# Side-chain replacements in a nanobody against FilI

The target is the methanogenesis regulatory histidine kinase FilI from *Methanothrix harundinacea*.

Target sequence: RDRLLSASAAASYSLLVNYDIDQIIIDVLQLLGEAVEADRAYIFENQTVDGEVLMSQRYEWTKGEVEPQINNPVLQSLPYHPDSSTFYEIISRGRPYVGLVKDLPESERAYLAPQGIVSILIVPIFVEDRLWGFIGFDDCHRERFWSNGEISVLQVAAGSIGGAFIR

Starting nanobody sequence: DVQLVESGGGLVQPGGSLRLSCAASGFTFSRYHMGWFRQAPGKEREFIGTISDSGGFTYYEVSEKGRFTISRDNSKNTLYLQMNSLRPEDTAVYYCAASSYWNDYFEYDYWGQGTLVTVSS

All structures and outcomes here are computed predictions, and none has been tested by experiment.

## CDR3 beside target P96 and I151

The first step is Y105Q in the binder's CDR3, with residues numbered sequentially along each chain. After this replacement, the binder is predicted to bind more loosely. Y105 rests against target P96 and I151 and hydrogen-bonds to Q155, whereas the glutamine variant cannot be placed with confidence. Glutamine can still form hydrogen bonds, so the loss probably lies in the ring that covers two nonpolar side chains. The starting design remains the incumbent, the best so far and the basis for the next step.

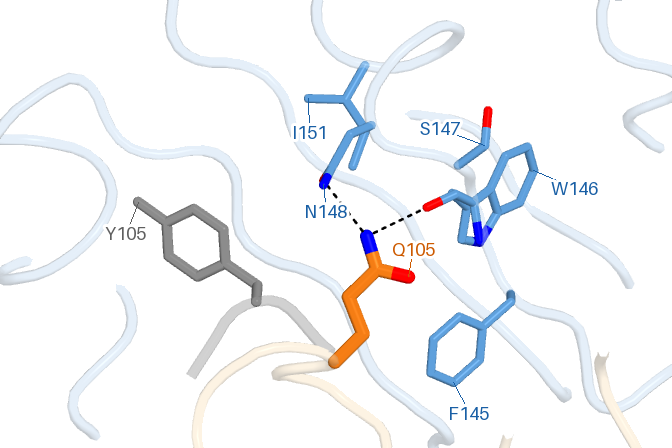
Y105Q near target W146, N148 and I151, with the old binder overlaid on the new pose, the old side chain gray, the new one orange and target residues blue. Dashes in these pictures mark polar contacts in a single prediction; the description keeps to bonds found in a majority of the models.

## CDR2 opposite target E143

Next comes F57S in CDR2. Its predicted outcome is a less stable complex. The phenylalanine lies against target E143, and with serine no reliable pose emerges. Serine may be too short to make up for the missing ring, and F57 stays.

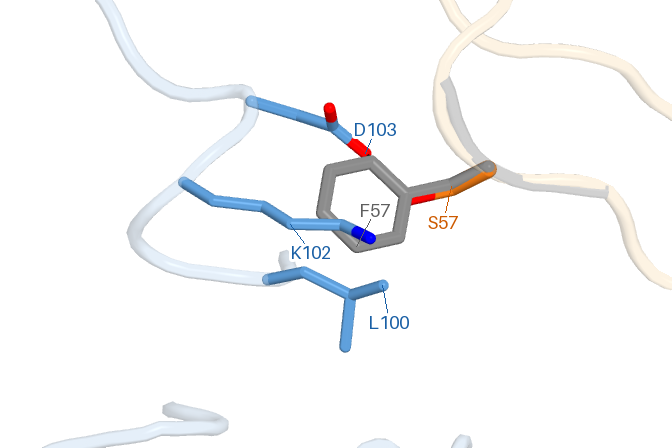
F57S with target L100, K102 and D103, the old binder overlaid on the new pose.

At the same position, F57W has the predicted consequence of weakened binding. The pose is again uncertain, so no new contact can be set against the old one with target E143. A larger ring may be hard to accommodate beside this charged residue. The incumbent is unchanged.

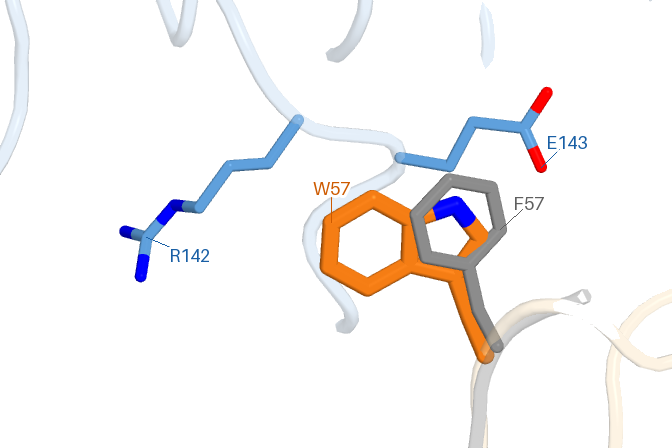
F57W beside target R142 and E143.

Relative to the incumbent, F57N makes the modelled interaction stronger. The asparagine only grazes target E143. Elsewhere, binder N103 gains a hydrogen bond to the backbone of target V98, while binder F106 loses its packing there. Binder W102 trades a hydrogen bond to the target's E143 backbone for contact with R144.

These mixed changes give no clear cause. Since serine and tryptophan both fare worse, a medium-sized polar side chain may suit this spot. F57N is carried forward.

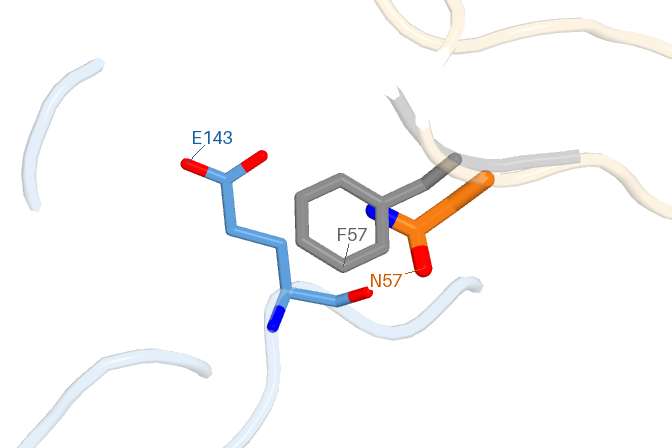
F57N beside target E143.

## Around target D103, V98 and F145

This step pairs H33V in CDR1 with F106W in CDR3. In this variant, the predicted interaction is greatly weakened. The incumbent's H33 hydrogen-bonds to target D103, and its F106 brushes target R95 and V98. The variant has no dependable pose. Valine cannot supply that hydrogen bond, and tryptophan may be too bulky, but their effects cannot be separated. Neither is kept.

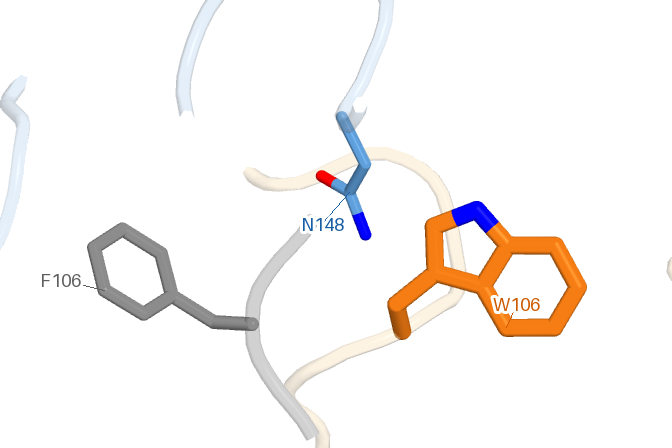
F106W with target N148, the old binder overlaid on the new pose.

After T50Y and Y59I, both in CDR2, the binder is expected to bind far more loosely. Both original residues sit against target F145, and Y59 also reaches target S147. Where their replacements would sit is unclear. Together they plausibly crowd F145 on one side while removing an aromatic partner on another. The incumbent stands.

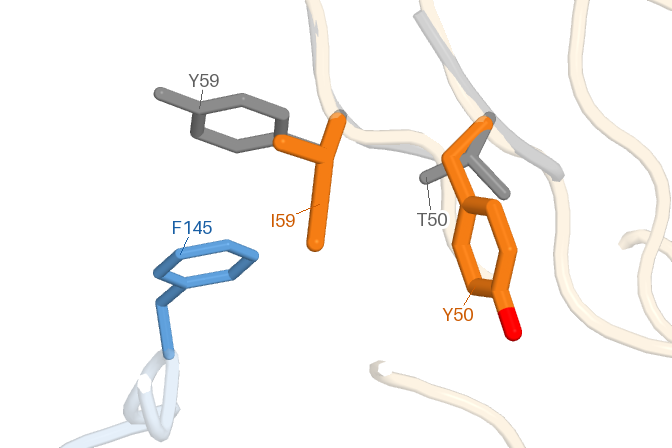
T50Y and Y59I with target F145, the old binder overlaid on the new pose.

The next step combines T50A with F106Y, and the computed outcome is a more stable complex. Alanine keeps the contact that threonine makes with target F145. Where F106 only skims target R95 and V98, Y106 settles against both and hydrogen-bonds to the backbone of P96 and V98. Binder W102 regains its bond to the target's E143 backbone as it leaves R144, and binder Y105 picks up the bond to target Q155 that it also makes in the starting design.

Tyrosine adds a hydroxyl to the same ring, allowing it to pair with exposed backbone groups. That is an appealing explanation, although T50A may contribute too. Both replacements enter the incumbent.

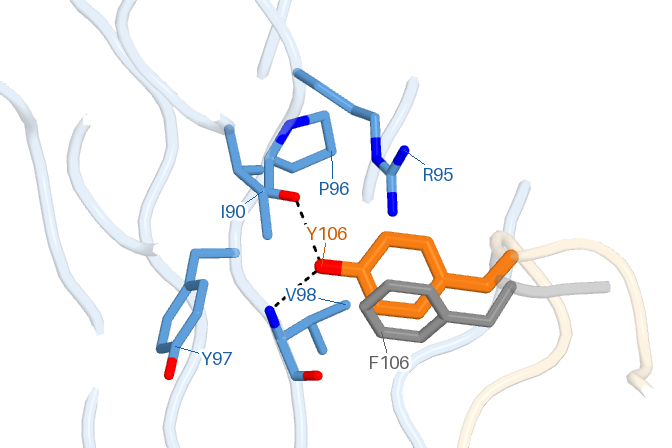
F106Y among target I90, R95, P96, Y97 and V98.

## CDR2 and CDR3 along the target's E143 to S147 loop

Y59S in CDR2 comes with N103V in CDR3. The predicted consequence is greatly weakened binding. In the incumbent, Y59 meets target F145 and N103 meets target V98, but the variant's placement is unreliable. Losing the ring beside F145 is a plausible cause, though valine also removes a polar group from CDR3. The pair is dropped.

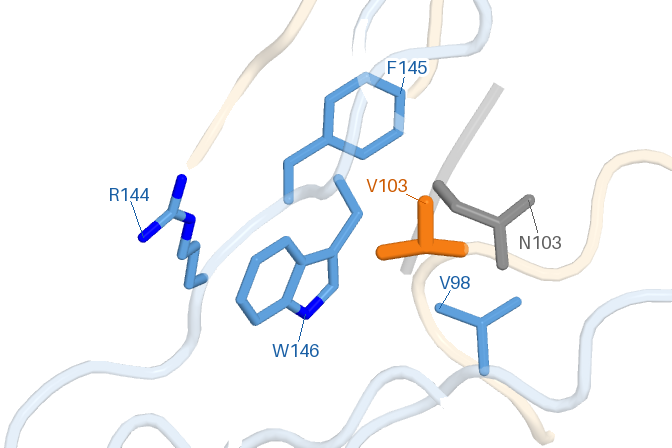
N103V near target V98, R144, F145 and W146.

Relative to the incumbent, N57K with N103Y makes the modelled interaction far weaker. Binder N57 by now hydrogen-bonds to target E143, while binder N103 lies against target V98. Lysine could in principle pair with the glutamate, but no trustworthy pose supports this. Either larger side chain may simply not fit, and both asparagines stay.

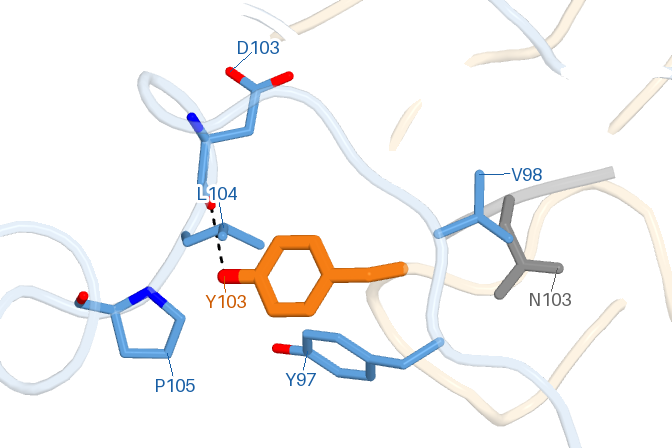
N103Y with target Y97, V98, D103 and L104, the old binder overlaid on the new pose.

In the S52K variant, altered in CDR2, the predicted interaction is probably weakened. Serine hardly reaches target E143, whereas lysine lies against it and forms a salt bridge. Binder Y105 also gains contact with target Q155, but binder N57 loses its hydrogen bond to E143. The lysine may merely displace an existing partner, and a salt bridge does not always repay the cost of shedding water. S52 is retained.

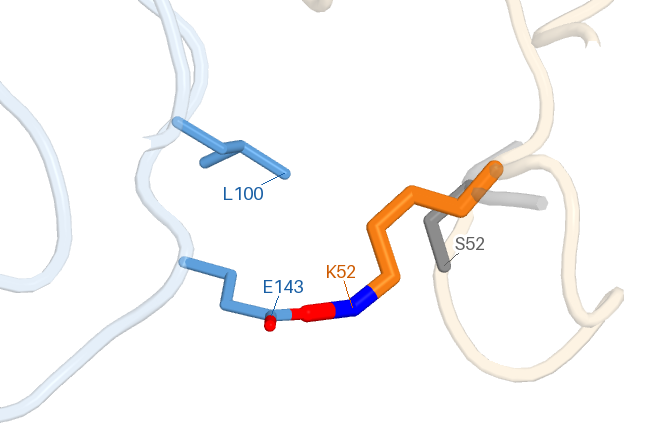
S52K near target L100 and E143.

After S100K and N103T, both in CDR3, the binder is predicted to bind much tighter. K100, like the serine before it, makes only glancing contact with target D103. Binder T103 keeps the packing against target V98 and adds a hydrogen bond to the backbone of target W146.

Threonine offers a methyl group for a nonpolar neighbor and a hydroxyl for the backbone, all in little space. The contacts thus point to N103T, but lysine's charge near an aspartate could also help, and neither replacement is tested alone. Both are carried forward.

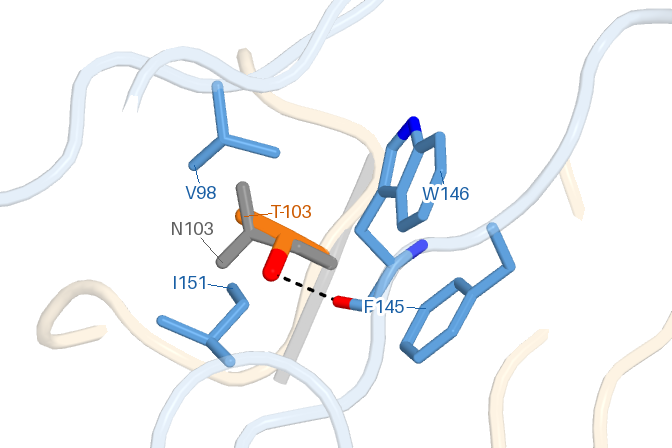
N103T among target V98, F145, W146 and I151.

## CDR3 opposite target D103

The predicted outcome of K100H is a complex of about the same stability. Where lysine scarcely meets target D103, histidine hydrogen-bonds to its backbone. Binder Y105 gains packing with target Q155, while binder Y106 loses it with target R95. These changes may cancel out, and they suggest that lysine itself is not essential. The incumbent keeps K100.

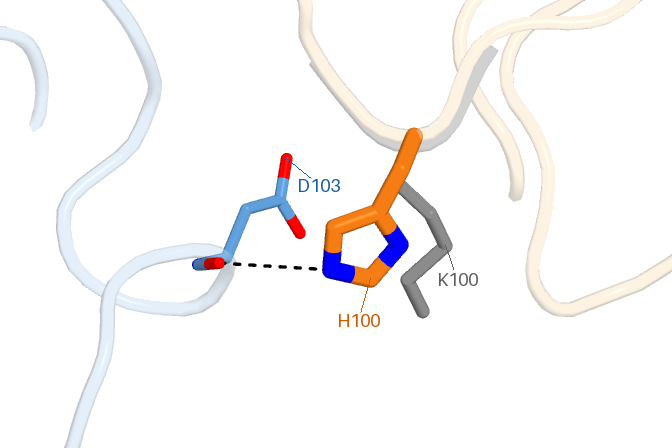
K100H beside target D103.

## Around target F145 and N148

A50K in CDR2 has the computed consequence of greatly weakened binding. The alanine now makes only faint contact with target F145, and the lysine variant has no well-defined pose. A long, charged side chain probably fits poorly beside a ring already surrounded by binder residues. Faint contact need not mean spare room, and A50 stays.

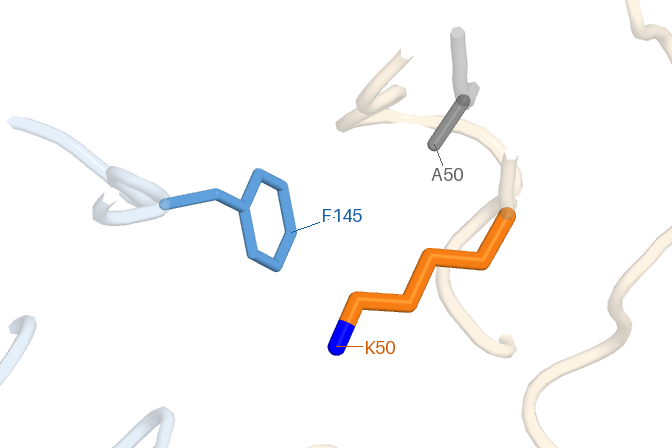
A50K beside target F145.

Relative to the incumbent, Y59M in CDR2 with D104W in CDR3 makes the predicted interaction far weaker. Both original residues lie against target F145 and S147, and D104 also contacts target N148 and hydrogen-bonds to its backbone. The variant's contacts cannot be read reliably. Losing the tyrosine ring, swapping a compact aspartate for a bulky indole, or both could be responsible. Neither replacement is kept.

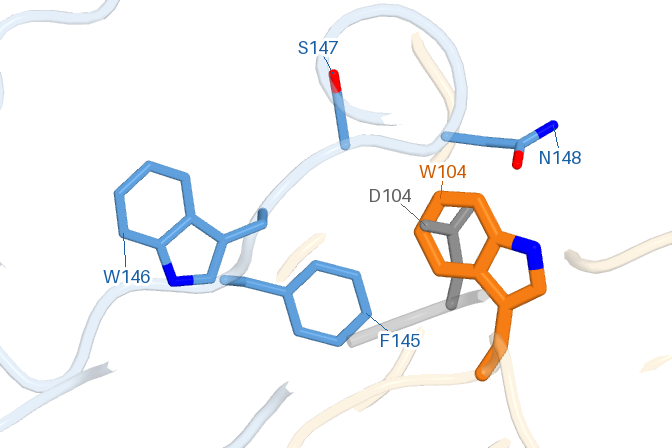
D104W near target F145, W146, S147 and N148.

## The whole interface

The best design overall carries T50A, F57N, S100K, N103T and F106Y, and is predicted to bind far better than the start.

Final sequence: DVQLVESGGGLVQPGGSLRLSCAASGFTFSRYHMGWFRQAPGKEREFIGAISDSGGNTYYEVSEKGRFTISRDNSKNTLYLQMNSLRPEDTAVYYCAASKYWTDYYEYDYWGQGTLVTVSS

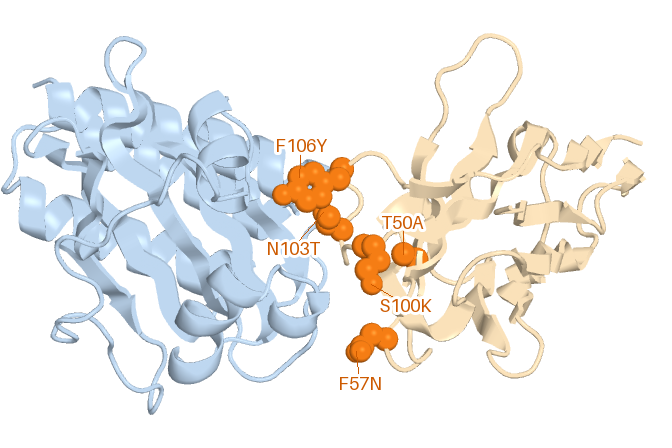
The whole final complex, with the target pale blue, the binder pale orange and side chains that differ from the start shown as orange spheres.

The predictions favor a binder that surrounds target F145 with the aromatic residues F47, Y59 and W102, keeps position 50 small, and sets D104 against target S147 and N148. Along the target's R95 to V98 stretch, they favor tyrosines at binder positions 105 and 106, the latter reaching the backbone.

Compact polar side chains suit the other key positions: N57 for target E143, T103 for target V98 and the W146 backbone, and H33 for target D103. Binder D53 forms a salt bridge with target K102 but is never varied, and binder position 100 accepts lysine or histidine.

The predictions disfavor glutamine at 105, serine or tryptophan at 57, and lysine at 50 and probably at 52. Every variant that replaces H33, Y59 or D104 also fares far worse, though each carries a second replacement that may share the blame.